Redesigning a minibinder against a transglycosylase SLT domain-containing protein

The target was a transglycosylase SLT domain-containing protein from Streptosporangiaceae.

Target sequence: MDSRSVLRGTVATAIACALGGAGSVAAWAGASAGPATHLGVWKMRVTPVTQKIRRAPTKVRNKAYAFRMVTRRAWSGDQFQCLDSLWTRESNWDHRAFNEGSGAYGIPQALPGSKMGFVARDWRFNPQTQIRWGLRYIRGRYGSPCGAWGHFRSHNWY

Starting binder sequence: DPPLTEEDRAQDEENAFEFFREVKKDVEKALKKGPLSKAVQDLIAQFAEAKAKREAAKAKGEPSKPHFDQMVIVAQKLSKQLKKEERERKAQ

The predicted pose of the binder on its target:
Amino acid sequence: MDSRSVLRGTVATAIACALGGAGSVAAWAGASAGPATHLGVWKMRVTPVTQKIRRAPTKVRNKAYAFRMVTRRAWSGDQFQCLDSLWTRESNWDHRAFNEGSGAYGIPQALPGSKMGFVARDWRFNPQTQIRWGLRYIRGRYGSPCGAWGHFRSHNWY
Amino acid sequence: DPPLTEEDRAQDEENAFEFFREVKKDVEKALKKGPLSKAVQDLIAQFAEAKAKREAAKAKGEPSKPHFDQMVIVAQKLSKQLKKEERERKAQ
Repeated sequence: MDSRSVLRGTVATAIACALGGAGSVAAWAGASAGPATHLGVWKMRVTPVTQKIRRAPTKVRNKAYAFRMVTRRAWSGDQFQCLDSLWTRESNWDHRAFNEGSGAYGIPQALPGSKMGFVARDWRFNPQTQIRWGLRYIRGRYGSPCGAWGHFRSHNWY
Repeated sequence: DPPLTEEDRAQDEENAFEFFREVKKDVEKALKKGPLSKAVQDLIAQFAEAKAKREAAKAKGEPSKPHFDQMVIVAQKLSKQLKKEERERKAQ
């Protein structure tokens, strides 16, 4: 049994205090105990089975979403390949990528990252929000992903 | 923007749960360094309340999305508060 089966969370002694009764929907009555039980509210009924269900890596899911959005914008041909090249160079599709020198953030390397809040408030953690913002930016500034990639190749920025 | 599909919405929800797990890990790290602040404890309680309301709404067949949105809002506040407290600790 490896460390990933530690769903019971050896994490915090505070969690143990509610383990016995938490599963009994008395959780509503236990809401009054929230301030006293630091991590008790996070003592998830997280089962090893659900944690073991494997999903495609986040990067793969980000690219899949971007591919669908590119297709829906009626961008055809090699437009996704150009986008892939561009955002691989900018962030390697890491929605948490942060350039400490410039302050640029996320998959599209928005500067500042808070501009992506125009799409949704969850921009800091949600790759779909970042991708939607980035595609809006690319369309408005360059017309297409290949336009943006061409600019990047010439200037090392987009 | 092109319209979102049910697949897009399901992925969006999964992205949020991945974020919740990350925030939980950050709370665990903070707890190893010392007792959680009152501000952090209050946000954890607010998250638990939103989660419980979401589960209850789902069980009743009622709209659960407003409660899910509240979970996201509170988790973002919690992440921000933890980062603020970590910066303050390191500045000492």

Every structure and outcome here was a computed prediction, not a laboratory measurement.

The first mutant put glutamine in place of the binder's Glu7, phenylalanine in place of Glu22 and valine in place of Gln76. The glutamates had formed salt bridges with target Arg68 and Arg96, respectively, while Gln76 had hydrogen-bonded to the target's Arg121 backbone and rested against its Phe125. The combination was predicted to impair binding. All three new side chains only grazed the target, so lost polar pairing probably contributed.

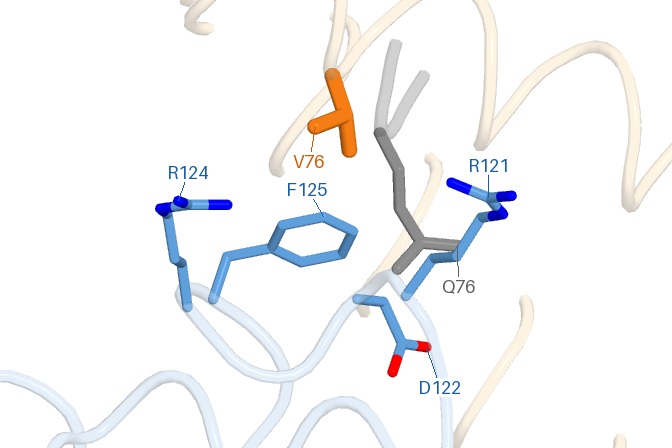
Valine in place of Gln76 near target Arg121 and Phe125, with the old side chain gray, the new orange and target residues blue. Throughout, dashed lines are the polar contacts of just the one model drawn; the discussion ignores those that don't recur across predictions.

The next mutant had tyrosine in place of Asp1, histidine in place of Gln11, valine in place of Asp12 and alanine in place of Val27. Asp1 had paired with target Arg73, Arg132 and Arg136. Gln11 had hydrogen-bonded to target Arg61 and Arg68, and Asp12 to target Asn126; Val27 had no steady partner. The calculation strongly disfavored this mutant and could not place it reliably, perhaps because two acids facing an arginine-rich surface were gone.

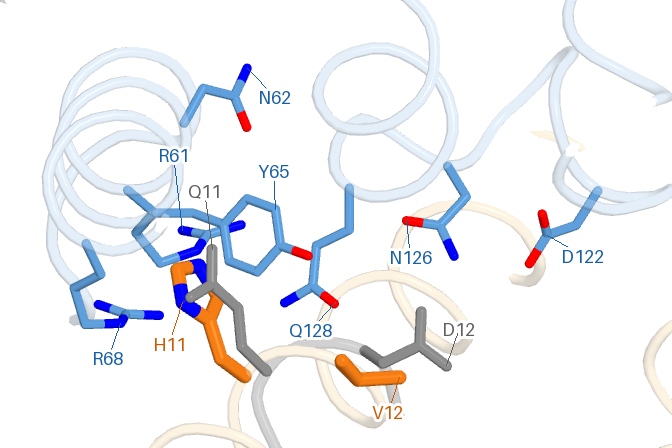
Histidine in place of Gln11 and valine in place of Asp12, overlaid on the earlier pose near target Arg61, Arg68 and Asn126.

Glutamate then went in place of both Leu31, which had touched target Ala12, and Gln76, beside target Arg121 and Phe125. This was predicted to improve binding, and both replacements were kept. Glu31 had no steady partner, and Glu76 stayed against target Phe125 without the backbone hydrogen bond. The binder shifted, letting its Asp12 reach target Gln128 and Arg132, so the benefit may have been indirect.

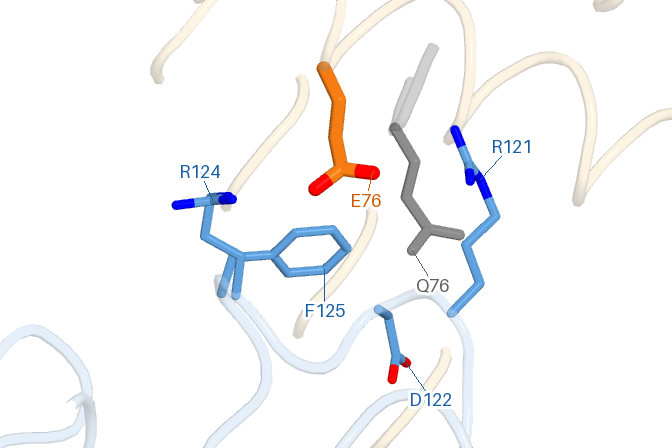
Glutamate in place of Gln76, near target Arg121, Arg124 and Phe125.

On this new background came phenylalanine in place of Asp12 and aspartate in place of Glu18. Asp12 had engaged target Asn126, Gln128 and Arg132, and Glu18 target Arg54. The mutant was expected to be a much weaker binder. No dependable pose emerged; plausibly, a bulky ring could not satisfy the aspartate's polar partners.

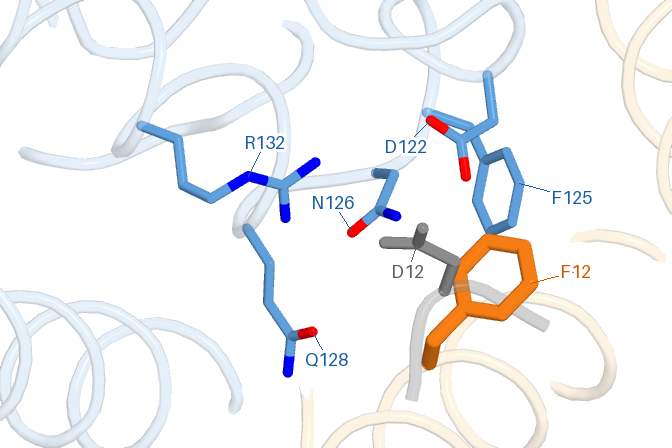
Phenylalanine in place of Asp12, near target Asn126, Gln128 and Arg132.

Another mutant combined asparagine in place of Phe20, lysine in place of Ala45, tyrosine in place of Phe47 and tyrosine in place of Arg54. Both phenylalanines had leaned on target Trp42, Ala45 had grazed target Cys17, and Arg54 had sat near target Arg45. Predicted binding diminished sharply. Tyr47 still met target Trp42 and Asn20 hydrogen-bonded to its backbone, but binder Asp12 lost its salt bridge. That loss and reduced aromatic packing may both have mattered.

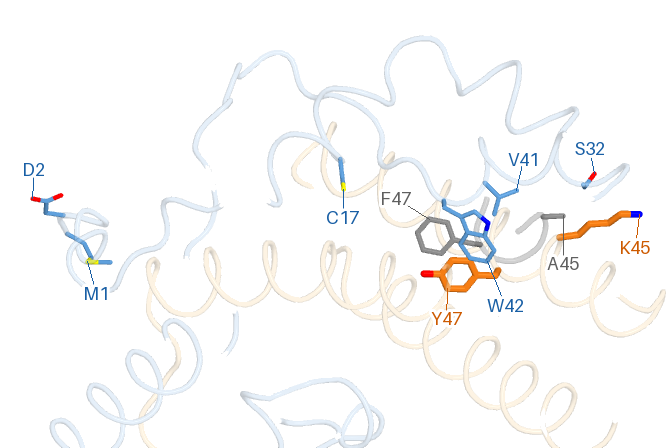
Tyrosine in place of Phe47 and lysine in place of Ala45, with target Cys17, Val41 and Trp42.

Lysine in place of Ala45 and tyrosine in place of Phe47 returned, with leucine in place of Phe19 and serine in place of Phe20. Phe19 had contacted target Phe125, and the other two rings target Trp42. This set was heavily disfavored by the calculation. The binder adopted a different pose, in which only Leu19 of the four kept a steady contact, suggesting that too much hydrophobic support had gone.

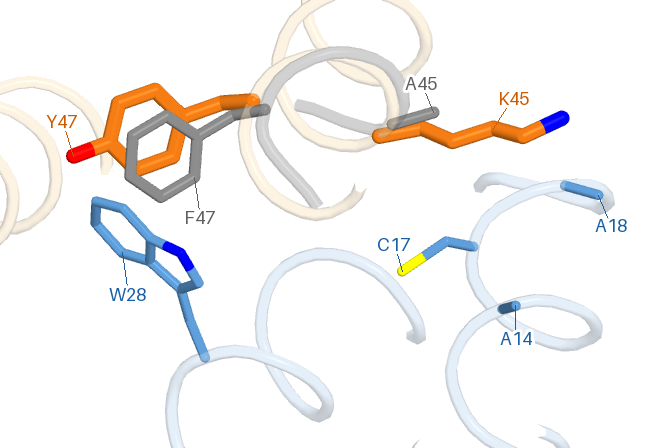
Lysine in place of Ala45 and tyrosine in place of Phe47, with target Cys17 and Trp28 and the old binder overlaid on the new pose.

Next came methionine in place of Phe17 and tyrosine in place of Arg54, both neighbors of target Arg45. Predicted binding was essentially unchanged, and the pair was not kept. Both new side chains settled against target Met44, apparently an even trade despite the removal of a like-charge pairing.

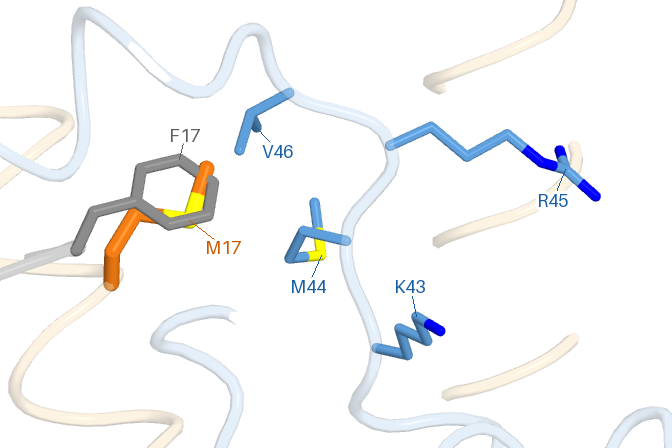
Methionine in place of Phe17, near target Met44 and Arg45.

Glutamate was tried in place of both Asp1 and Asp12, with lysine in place of Gln41. Asp1 had paired with target Arg73 and Arg136, and Asp12 with target Arg132; Gln41 had no lasting contact. The replacements were predicted to impair binding severely, leaving the pose uncertain. Both acids kept their charge, so side-chain length may have mattered, although the added lysine could also have been responsible.

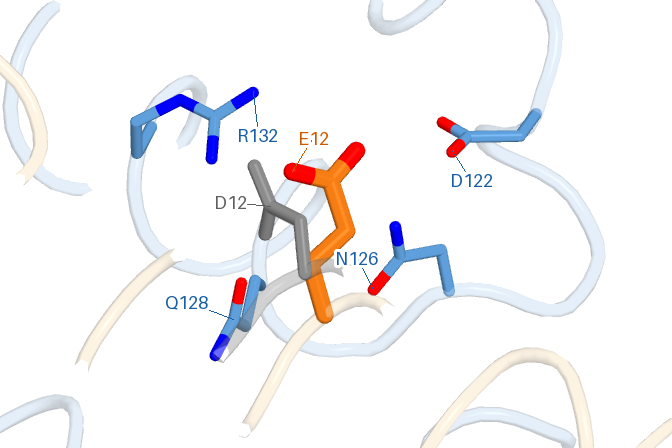
Glutamate in place of Asp12, near target Asp122, Asn126 and Arg132.

The following mutant carried tryptophan in place of Phe17, leucine in place of Ala48 and asparagine in place of Asp69. Only Phe17 had a steady partner, target Arg45. The calculation favored this mutant, which became the best design so far. Leu48 reached target Ser24 and Trp28, while the other two made no consistent contact. The leucine's added hydrophobic surface was a plausible cause, though never tested alone.

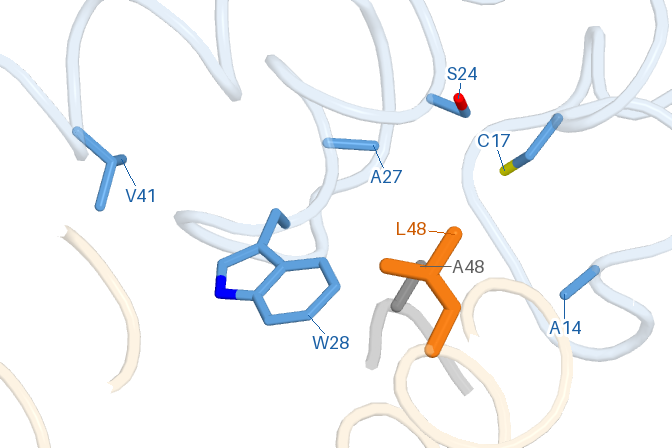
Leucine in place of Ala48, near target Ser24, Trp28 and Val41.

Tyrosine in place of Leu4 was then combined with tryptophan in place of Leu48, Ile73 and Glu76. In order, these had touched the target at Arg132, at Ser24 and Trp28, at Arg121, and at Phe125. A far weaker binder was expected. Tyr4 kept its partner, but Trp48 moved to target His38 and Val41, and Trp76 to target Arg124, which Trp73 only brushed. Binder Ala16 also left target Phe125, suggesting that the large rings disturbed the fit there.

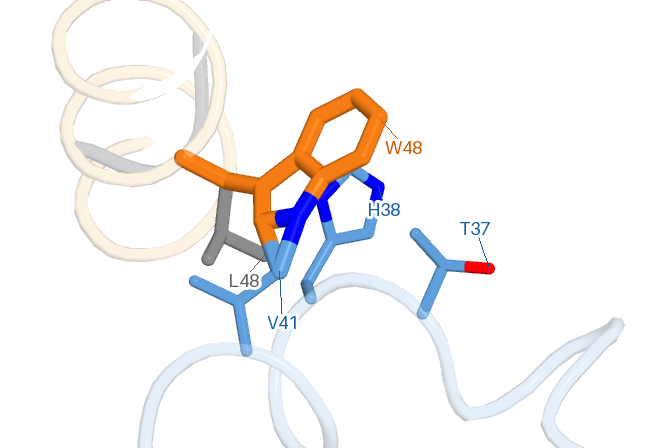
Tryptophan in place of Leu48 near target His38 and Val41, with the old binder overlaid on the new pose.

Another mutant put aspartate in place of Thr5, which had skimmed target Arg72, and tyrosine in place of Phe47, then against target Trp28. It was predicted to diminish binding. Binder Asp5 and Asp8 gained salt bridges to target Arg72 and Arg68, but Tyr47 had no steady contact. The lost packing seemingly outweighed the new charge pairs.

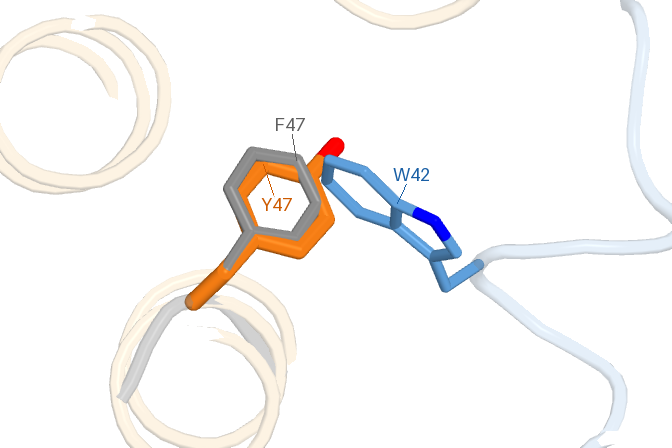
Tyrosine in place of Phe47, with target Trp42 and the old binder overlaid on the new pose.

Valine in place of Glu18 and leucine in place of Phe19 altered the partners of target Arg61 and Phe125, respectively. The calculation strongly disfavored the pair. Val18 made no lasting contact, while Leu19 stayed on target Phe125. The missing salt bridge, the loss of ring-to-ring packing, or both could have been the cause.

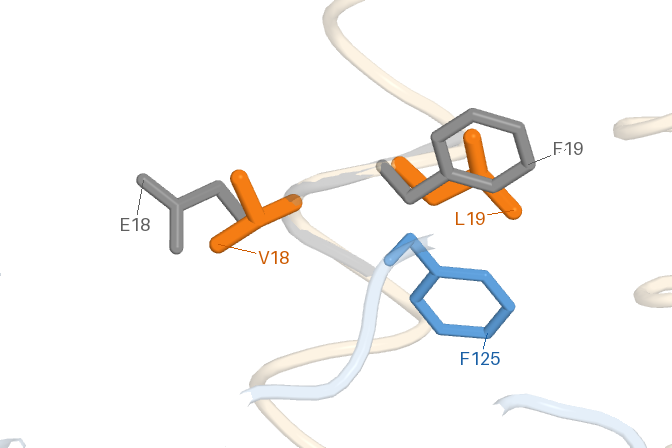
Leucine in place of Phe19 and valine in place of Glu18, with target Phe125 and the old binder overlaid on the new pose.

Methionine in place of Ala16 came with leucine in place of both Phe47 and Glu76. Ala16 and Glu76 had lain against target Phe125, and Phe47 against target Trp28. This was predicted to impair binding greatly. Met16 met target Asp122 and Asn126, Leu47 met target Leu19, and Leu76 kept its partner. Binder Asp12 lost target Gln128 and Arg132, possibly crowded out by the longer methionine.

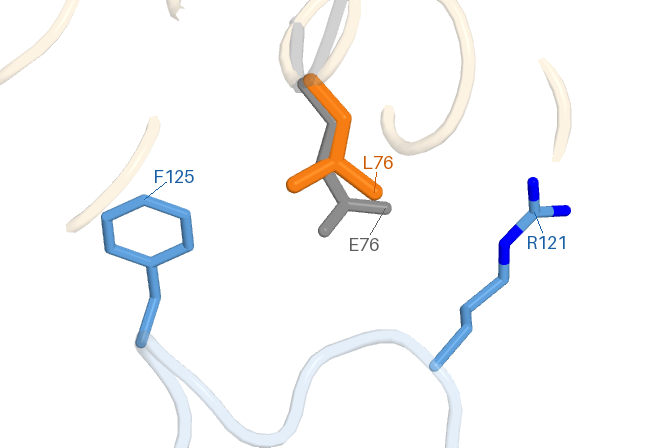
Leucine in place of Glu76 near target Arg121 and Phe125, with the old binder overlaid on the new pose.

Valine in place of Glu18 and leucine in place of Phe19 reappeared, with glutamate in place of Asp1 and glutamine in place of Glu28. Asp1 had paired with target Arg73, Arg136 and Arg139, and Glu28 had touched target Val25. The mutant was expected to bind far more weakly. With no reliable pose, contacts could not explain this, but the first two replacements had already been disfavored together.

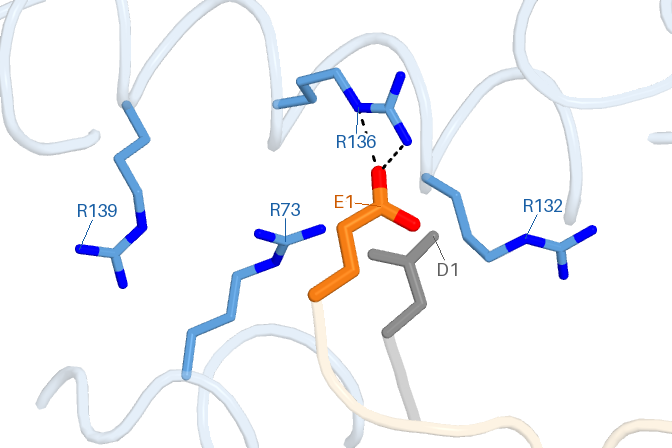
Glutamate in place of Asp1, near target Arg73, Arg136 and Arg139.

Methionine then went in place of Trp17, Phe20 and Glu28, with tyrosine in place of Arg54. Phe20 had contacted target Trp28, and Glu28 target Val25; the others had no steady partners. The set was predicted to boost binding and was carried forward. In a shifted pose, Met17 and Met20 packed against target Val49, which Tyr54 grazed, and Met28 lay along target Lys43. Binder Glu14 and Arg21 also reached target Ile53 and Thr50. Flexible hydrophobic side chains may have suited this stretch, though no single replacement could be credited.

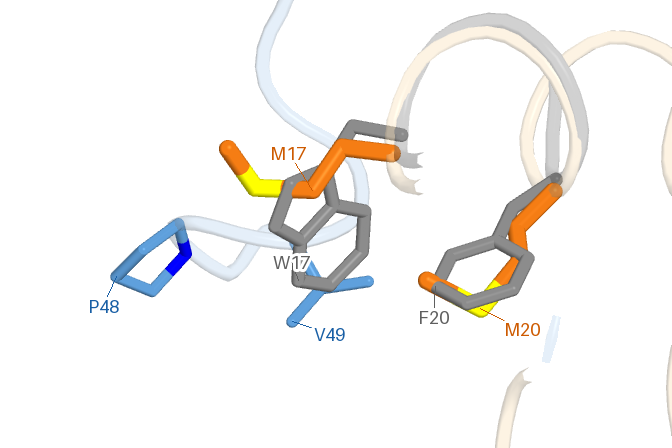
Methionine in place of Trp17 and Phe20 near target Pro48 and Val49, with the old binder overlaid on the new pose.

Tryptophan in place of Val27 and glutamine in place of Phe47 changed residues that had nestled against target Leu39 and Trp42, respectively. The calculation disfavored this mutant relative to the best design so far. Neither new side chain held a contact; tryptophan was perhaps too large for this patch, and glutamine too polar.

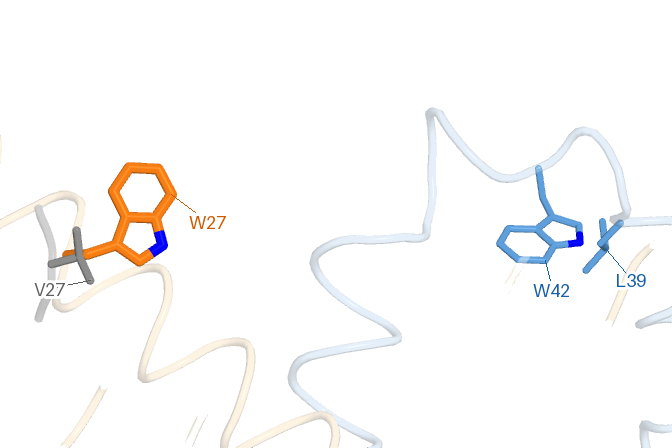
Tryptophan in place of Val27, near target Leu39 and Trp42.

The best design overall had methionine in place of Phe17, Phe20 and Glu28, glutamate in place of Leu31 and Gln76, leucine in place of Ala48, tyrosine in place of Arg54 and asparagine in place of Asp69. Its interface was confidently modelled, and it was expected to be a much stronger binder than the start.

Final binder sequence: DPPLTEEDRAQDEENAMEFMREVKKDVMKAEKKGPLSKAVQDLIAQFLEAKAKYEAAKAKGEPSKPHFNQMVIVAEKLSKQLKKEERERKAQ

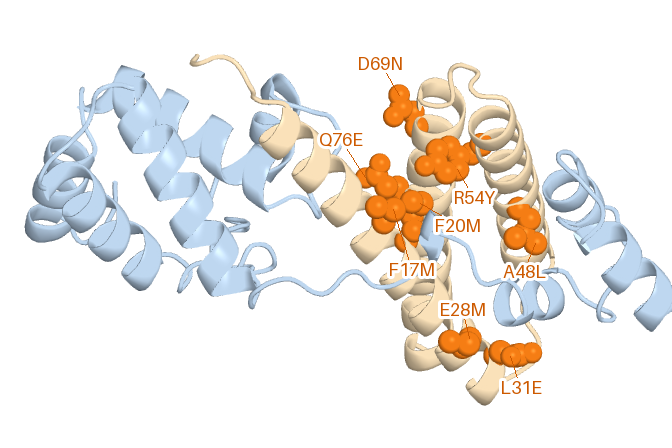
The final complex, with the target pale blue, the binder pale orange and side chains that differ from the start as orange spheres.

The predictions favored acids facing the target's arginines: binder Asp1 at target Arg73 and Arg136, Asp8 at target Arg72, Asp12 at target Arg132, Glu18 at target Arg55 and Glu22 at target Arg96. They also favored packing at three hydrophobic patches. Target Phe125 took the binder's small Ala16 and aromatic Phe19, alongside Val72 and Glu76. Target Val49 took the binder's flexible Met17 and Met20. Target Leu39, Val41 and Trp42 took the binder's Val27, Ile44, Phe47 and Leu48, with binder Glu31 pairing with target Lys43 nearby.

The calculation argued against replacing binder Asp1 or Asp12, even with glutamate, against giving up Glu18, Phe19 or Phe47, and against bulky additions around target Phe125. Because replacements always came in groups, these preferences were inferred from combinations rather than established residue by residue.